Mutating a nanobody against a Woesearchaeota Toprim domain protein

The starting design was a 113-residue nanobody modelled against a mostly helical surface of a Toprim domain-containing protein from Candidatus Woesearchaeota. All structures here were computed, and every verdict on binding is a prediction from those models, not a measurement.

Target sequence: MRKIQNIKMFYTQQELLELLNKIKEEDILIIVEGKKDKAALENFEIKNIKILNGKDIWNRCEEIAQNNEEVIILTDFDKKGKELYSKIAKNCEKLGIKVNKIYREQLQKHTKLSHIEGLKTYMENLE

Starting nanobody: DVQLQASGGGSVQAGGSLRLSCVASQNIRKFVFMGWYRQVPGSQRERVALIYGQVAIYAGSVEGRFTISRDNAKNSIYLQMNNLKPEDSAVYYCRAYSPRSYWGQGTQVTVSS

This is the structural model for those sequences.
Amino acid sequence: MRKIQNIKMFYTQQELLELLNKIKEEDILIIVEGKKDKAALENFEIKNIKILNGKDIWNRCEEIAQNNEEVIILTDFDKKGKELYSKIAKNCEKLGIKVNKIYREQLQKHTKLSHIEGLKTYMENLE
Amino acid sequence: DVQLQASGGGSVQAGGSLRLSCVASQNIRKFVFMGWYRQVPGSQRERVALIYGQVAIYAGSVEGRFTISRDNAKNSIYLQMNNLKPEDSAVYYCRAYSPRSYWGQGTQVTVSS
């Protein structure tokens, strides 16, 4: 009996723009790794962004907890980015901050994006 | 409900320039994106350029020659078309997307050899 292969459905340009617009409208605080990641998202009018680069994670999450009940974590999808994601997520959860996984998971599942910094170039090359 | 009025088409010689305009009847900040598409008889409508926020996206055949822009105060988008080629001849349509598509009536561009 042949197994049915899972076919990964990549977003079209329109579908990815729809996702980014939804992220913009949610206006949930987004944690990114660096200034270039922040700039990449700002090109798409996503403004509610905080940079967290692996230093002093607990204190930065404590600051976030003062005014935020929920965050989105958009670190890169490579090994280092996944490790940073786990560290940030653990600290946020300990402080009672909900980690919204929906958008990160949809980007991982439906795009070939490896680095958040490359979002504009990736979008430009989609059909 | 939403009206898009495209204009600026005409006839030019190869190497010439034209500027298309599209005026929306509503605030264009409400749309997810806007763009320009073109169609030749017997073919499907193809994407020429889109604009979302600060991101301008072009079909490969027009990149470097065409520039999309928008003016929120005038509820308008524009397509500056430089170094025009005969293969750019088409009816050009503007589109506004707000999960629903709205289309203008089109403006003819004709480029002679």
């Amino acid at each position: 009996m042949r197994k049915i292969q899972n076919i990964k459905m990549f977003y079209t340009q329109q579908e990815l723009l729809e996702l980014l617009n939804k992220i913009k409208e949610e206006d949930i605080l987004i944690i990114v790794e660096g200034k270039k990641d922040k700039a990449a998202l700002e090109n798409f009018e996503i403004k509610n962004i905080k940079i967290l680069n692996g230093k002093d994670i607990w204190n930065r999450c404590e600051e976030i907890a003062q005014n935020n009940e929920e965050v989105i974590i958009l670190t890169d999808f490579d090994k280092k980015g996944k490790e940073l994601y786990s560290k940030i997520a653990k600290n946020c959860e300990k402080l009672g901050i909900k980690v919204n996984k929906i958008y990160r998971e949809q980007l991982q599942k439906h795009t070939k994006l490896s680095h958040i910094e490359g979002l504009k170039t990736y979008m430009e090359n989609l059909e | 409900d939403v009206q898009l009025q495209a204009s600026g088409g005409g006839s030019v010689q190869a190497g010439g320039s034209l500027r298309l305009s599209c005026v929306a009847s509503q605030n264009i900040r409400k749309f997810v994106f806007m763009g320009w598409y073109r169609q030749v008889p017997g073919s499907q409508r193809e994407r020429v350029a889109l604009i979302y926020g600060q991101v301008a996206i072009y079909a490969g055949s027009v990149e470097g020659r065409f520039t999309i822009s928008r003016d929120n105060a005038k509820n308008s988008i524009y397509l500056q078309m430089n170094n025009l080629k005969p293969e750019d001849s088409a009816v050009y349509y503007c589109r506004a997307y707000s999960p629903r598509s709205y289309w203008g009536q089109g403006t003819q561009v004709t480029v002679s050899s």

Numbering runs sequentially along each chain, without an antibody scheme. In CDR1, Val32 rested on the target's Asn21, and Phe33 on its Gln14 and Leu17. In CDR2, Leu50, Tyr52, Gln54, Val55 and Ile57 spread across the target's Gln13, Leu17, Asn21, Asn43, Phe44, Lys120, Met123 and Glu124. Framework Arg47 hydrogen-bonded to the target's Gln13, CDR3's Arg95 to its Gln14, and CDR3's Tyr97 to its Gln14 and Glu18.

1. Y52F with V55H, both in CDR2, gave a large predicted loss. Tyr52 had lain against the target's Leu17, Asn21 and Phe44, hydrogen-bonding to the Phe44 backbone, while Val55 met its Asn43, Phe44 and Lys120. The mutant could not be placed reliably. Either the missing hydroxyl or the bulkier, more polar histidine could have been responsible.

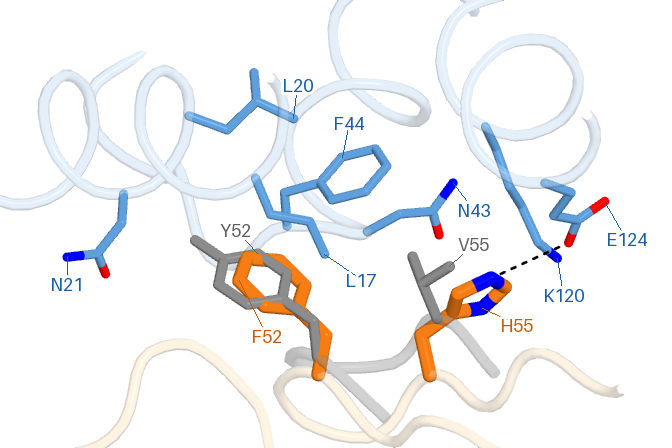
Y52F and V55H near the target's Leu17, Asn21, Asn43 and Phe44, with old side chains gray, new ones orange and target residues blue. Here and below, any dashes link polar atoms that lie close in one sampled model; some don't hold up in repeat predictions, and the text doesn't count them.

2. I57L in CDR2 was predicted to be advantageous, and it was carried forward. Leucine touched the same target residues as isoleucine: Gln13, Met123 and Glu124. The contacts therefore don't explain the gain, though branching farther from the backbone may fit this patch better.

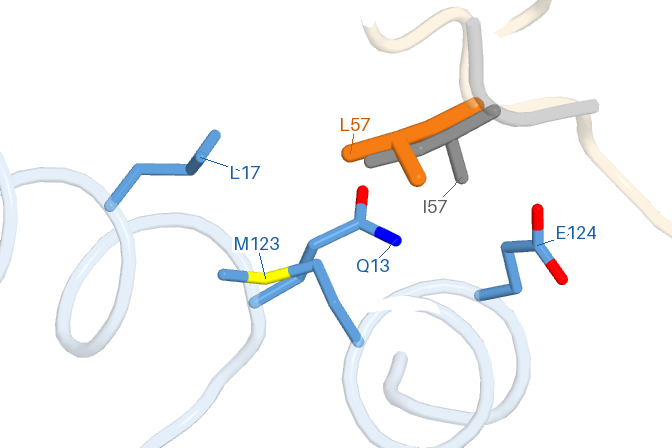
I57L beside the target's Gln13, Leu17, Met123 and Glu124.

3. With Y52R and L57I, computed binding fell sharply. No dependable pose emerged. Since Ile57 had docked in the starting design, arginine was the likelier cause: it put a flexible, charged chain where a ring had covered the target's hydrophobic Leu17 and Phe44.

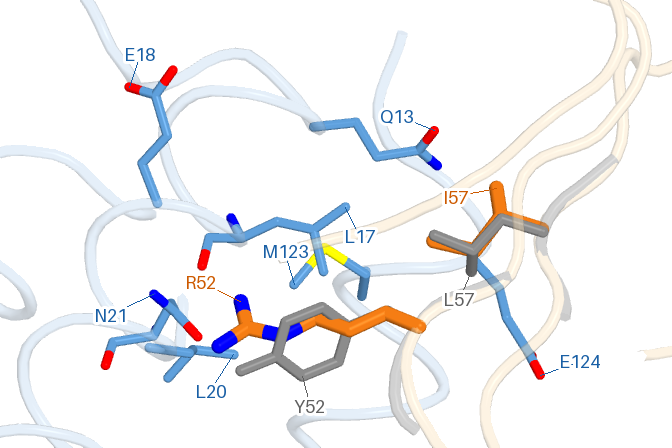
Y52R and L57I, overlaid on the earlier pose, near the target's Gln13, Leu17, Asn21 and Met123.

4. V55A was predicted to be tolerated, with no real gain, and was not kept. Alanine still reached the target's Phe44 but let go of its Asn43 and Lys120. Elsewhere, the binder's Leu57 picked up the target's Leu17, and the binder's Glu63 approached the like-charged target Glu124. These shifts may have offset one another.

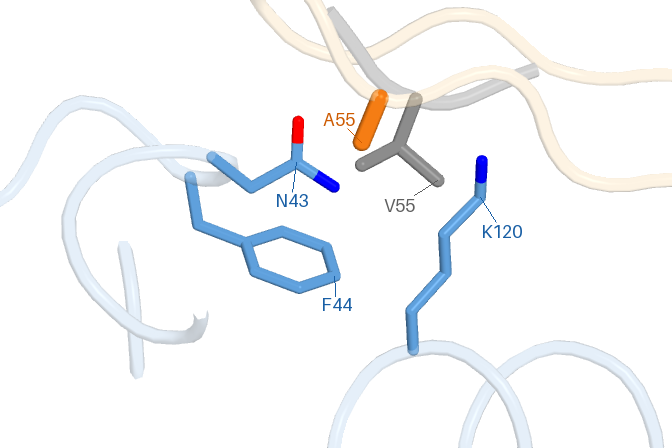
V55A beside the target's Asn43, Phe44 and Lys120.

5. V32I in CDR1 brought a predicted gain and joined Leu57 in the best design so far. Both side chains leaned on the target's Asn21, and isoleucine's extra carbon may have filled the space more snugly. The binder's Leu57 also gained contact with the target's Leu17, so the benefit may have been partly indirect.

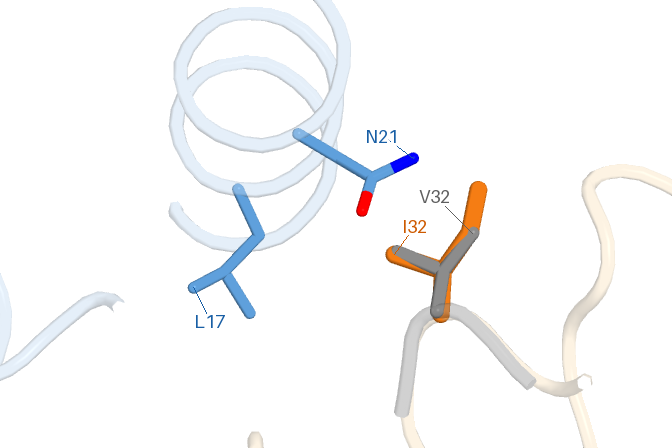
V32I next to the target's Leu17 and Asn21.

6. Y58K in CDR2 left computed binding about level and was dropped. Tyrosine and lysine both merely grazed the target's Glu124. An opposite charge nearby might look attractive, but no salt bridge appeared.

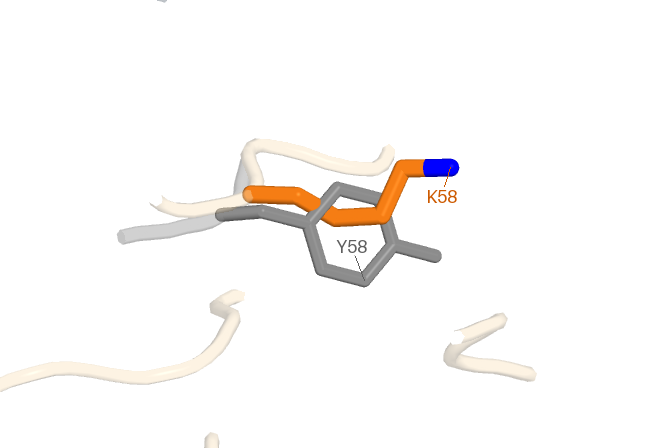
Y58K, with no target residue close enough to be drawn.

7. F33L plus Y52R was predicted to be severely damaging. The binder's Phe33 had covered the target's Gln14 and Leu17, and its Tyr52 had covered Leu17, Asn21 and Phe44. With both rings gone from around Leu17, the model found no convincing arrangement, and the two effects could not be separated.

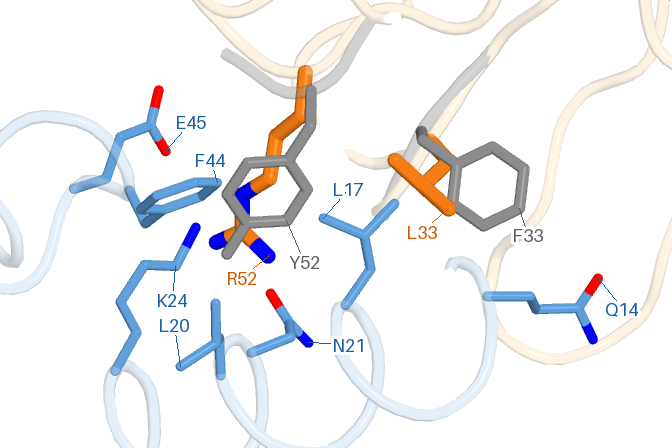
F33L and Y52R, overlaid on the earlier pose, near the target's Gln14, Leu17, Asn21 and Phe44.

8. L50V made little predicted difference and was not adopted here. In the best design so far, Leu50 only brushed the target's Gln13 and Leu17, and valine did likewise, so there was probably little to lose. The binder's Val55 gained contact with the target's Lys120 without an evident payoff.

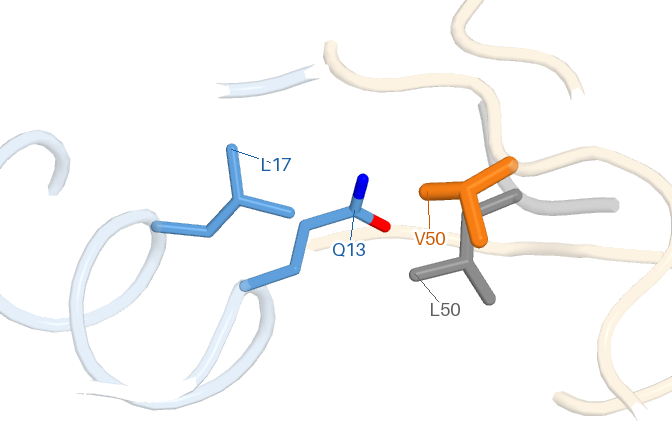
L50V near the target's Gln13 and Leu17.

9. Y97R in CDR3 sent computed binding far down. Tyrosine had both lain against and hydrogen-bonded to the target's Gln14 and Glu18. Arginine formed a salt bridge with Glu18 but gave up the rest. An ion pair, which competes with water, apparently could not replace a fitted ring with two polar partners.

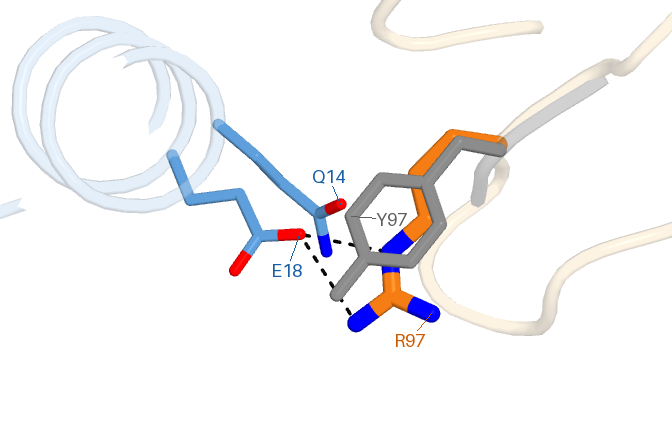
Y97R facing the target's Gln14 and Glu18.

10. Y97A also produced a large predicted loss. Alanine was too short to hold any lasting contact with the target's Gln14 or Glu18. Together with the arginine result, this suggested that the loss of tyrosine's interactions was the main problem, more than the added charge.

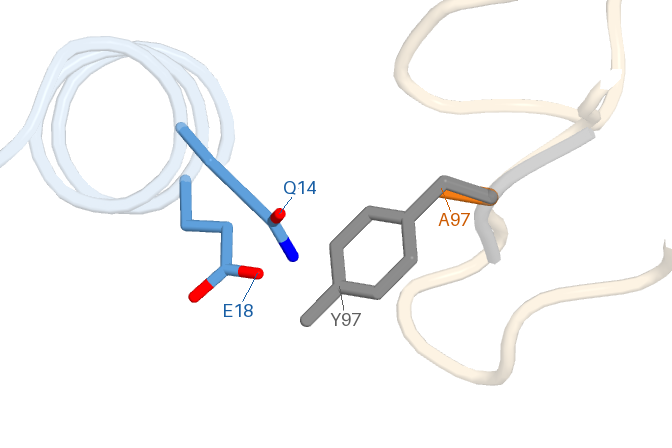
Y97A facing the target's Gln14 and Glu18.

11. For L57R with Y97R, the predicted loss was again large, and the binder had no reliable placement. Leu57 had sat against the target's Gln13, Leu17, Met123 and Glu124, a partly greasy patch where a charge might be awkward. However, Y97R was costly alone, so this mutant said little about Arg57.

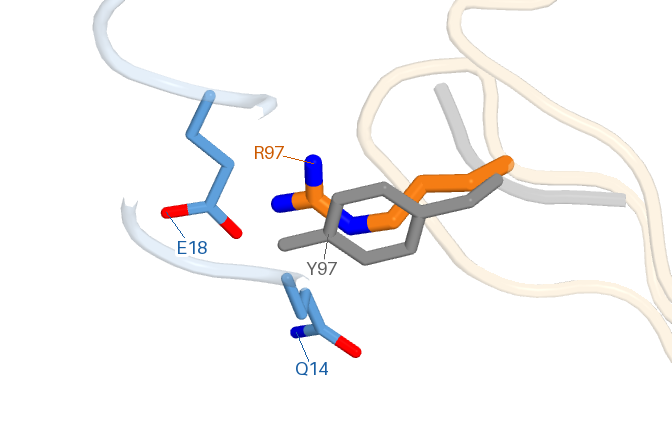
The Y97R mutation of this pair, overlaid on the earlier pose, by the target's Gln14 and Glu18.

12. Y52S lowered computed binding, plainly but not drastically. Serine kept the target's Leu17 and lost its Asn21 and Phe44. The binder's Leu57 also left Leu17, while its Ile32 gained that contact, its Val55 met the target's Lys120, and its Gln54 made a backbone hydrogen bond with the target's Asn43. These adjustments seemingly could not make up for the ring.

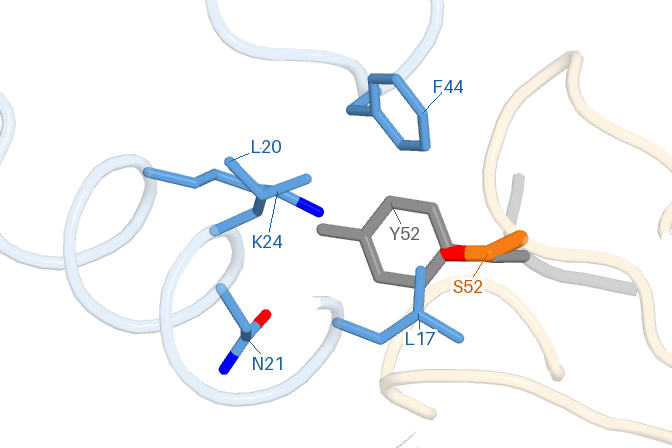
Y52S among the target's Leu17, Asn21 and Phe44.

13. L57V was predicted to be highly damaging. Valine retained the target's Gln13, Met123 and Glu124 but no longer reached its Leu17. New contacts from the binder's Gln54 to the target's Asn43, and from Val55 to its Lys120, did not rescue it. Since leucine had also outperformed isoleucine, both reach and branching probably mattered.

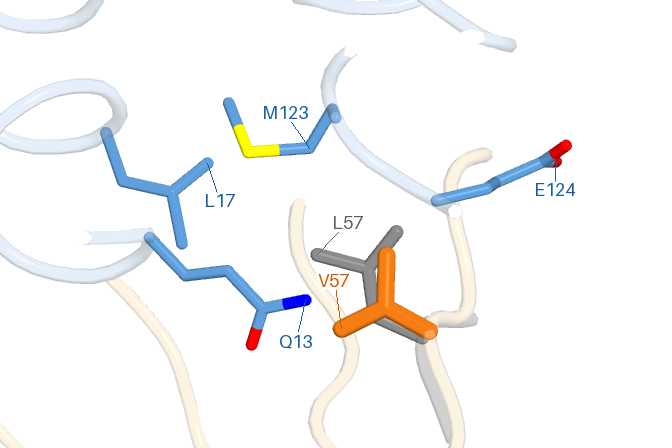
L57V beside the target's Gln13, Leu17, Met123 and Glu124.

14. Combining L50V with Y58S raised computed binding, and both entered the best design so far. Position 50 still only skimmed the target's Gln13 and Leu17, and position 58 its Glu124. The binder's Val55 gained the target's Lys120, while Leu57 lost its Gln13. L50V alone had been neutral, pointing to Ser58 or the combination, but the contacts offered no clear explanation.

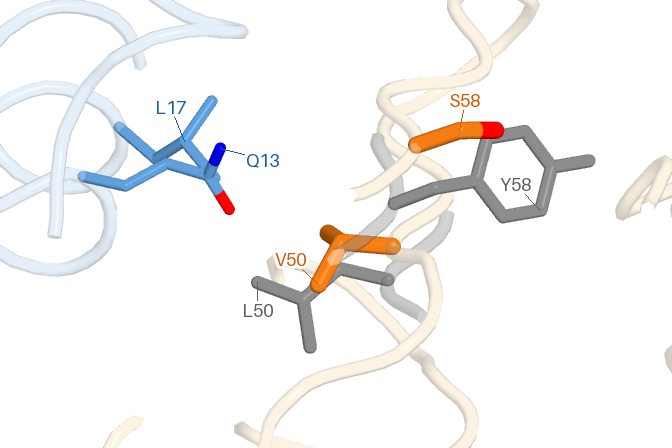
L50V and Y58S, with the target's Gln13 and Leu17.

15. K30S in CDR1 was predicted to be neutral and was left out. Neither lysine nor serine made persistent contact with the target, which probably explains why removing the charge mattered so little.

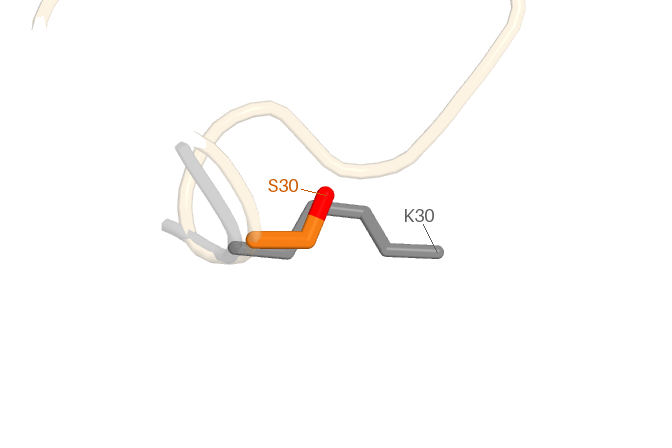
K30S, with no target residue near enough to show.

16. F33L by itself caused a steep predicted loss. Phenylalanine had lain across the target's Gln14 and Leu17, and with leucine no trustworthy pose was found. Hydrophobicity alone was apparently insufficient, and the broad, flat ring was likely what this spot needed.

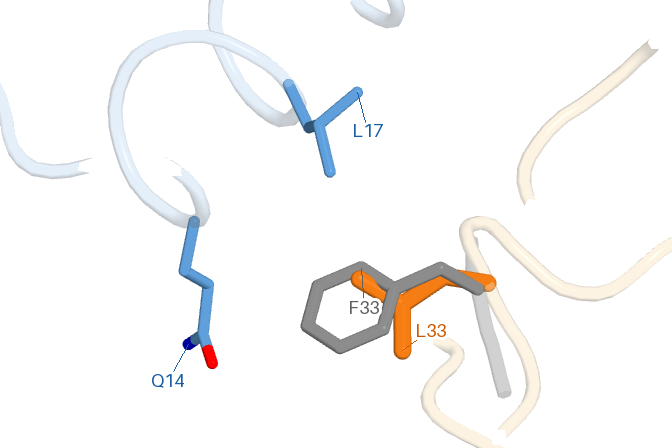
F33L by the target's Gln14 and Leu17.

17. K30S together with V55A was predicted to be tolerated but no better, so neither was retained. Position 30 stayed clear of the target. Ala55 lost the target's Lys120, kept its Asn43 and Phe44, and added a backbone hydrogen bond to Asn43. As before, valine's extra bulk seemed dispensable.

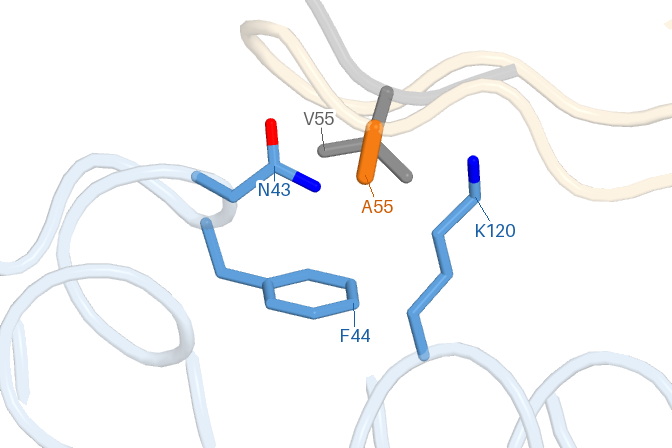
The V55A mutation of this pair, beside the target's Asn43, Phe44 and Lys120.

18. Y52K with L57E was predicted to be very damaging. Tyr52 had covered the target's Leu17, Asn21 and Phe44, by now hydrogen-bonding to Asn21, and Leu57 had met its Leu17, Met123 and Glu124. No credible pose remained. Both mutations put charges onto hydrophobic surface, and Glu57 may also have repelled the target's Glu124, but neither was tested alone.

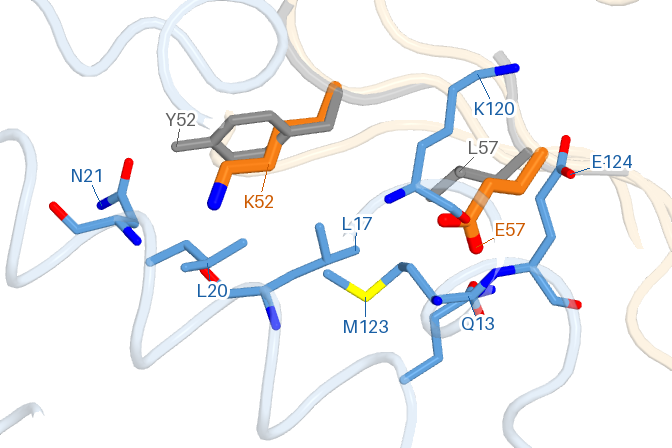
Y52K and L57E, overlaid on the earlier pose, near the target's Leu17, Asn21, Met123 and Glu124.

The best design overall came from mutant 14 and carried V32I, L50V, I57L and Y58S. Its interface was modelled with confidence, and its predicted binding was far better than that of the start.

Final nanobody: DVQLQASGGGSVQAGGSLRLSCVASQNIRKFIFMGWYRQVPGSQRERVAVIYGQVALSAGSVEGRFTISRDNAKNSIYLQMNNLKPEDSAVYYCRAYSPRSYWGQGTQVTVSS

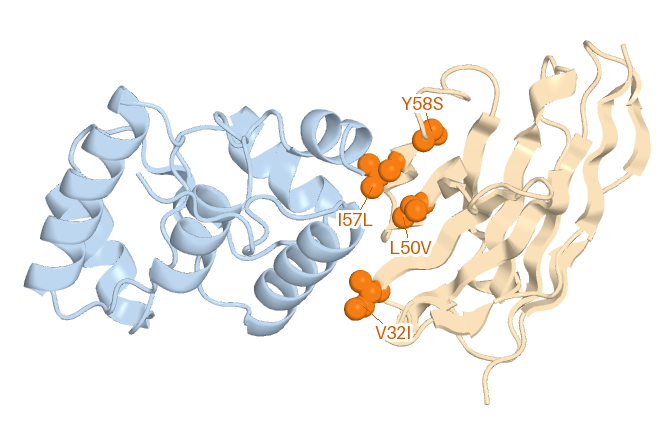
The final complex, with the target pale blue, the binder pale orange and the side chains that differ from the start as orange spheres.

For this target, the predictions favored surrounding its Leu17 with well-fitted rings and hydrophobic side chains: phenylalanine at binder position 33, tyrosine at 52 reaching the target's Asn21 and Phe44, and leucine at 57 reaching its Met123 and Glu124. They also favored tyrosine at 97, for packing and hydrogen bonds with the target's Gln14 and Glu18, and isoleucine over valine at 32, against its Asn21. The binder's Arg47 hydrogen-bonded to the target's Gln13 and the Leu126 backbone, and Arg95 to its Gln14, though neither arginine was varied.

Binder position 55 accepted valine or alanine, position 30 was indifferent to lysine or serine, and Val50 with Ser58 was favored as a pair. The predictions argued against shrinking the side chains at 33, 52, 57 or 97, and against trading Tyr97 for a salt bridge. Every mutant with a charge at 52 or 57 also fared badly in the models, although each carried a second mutation.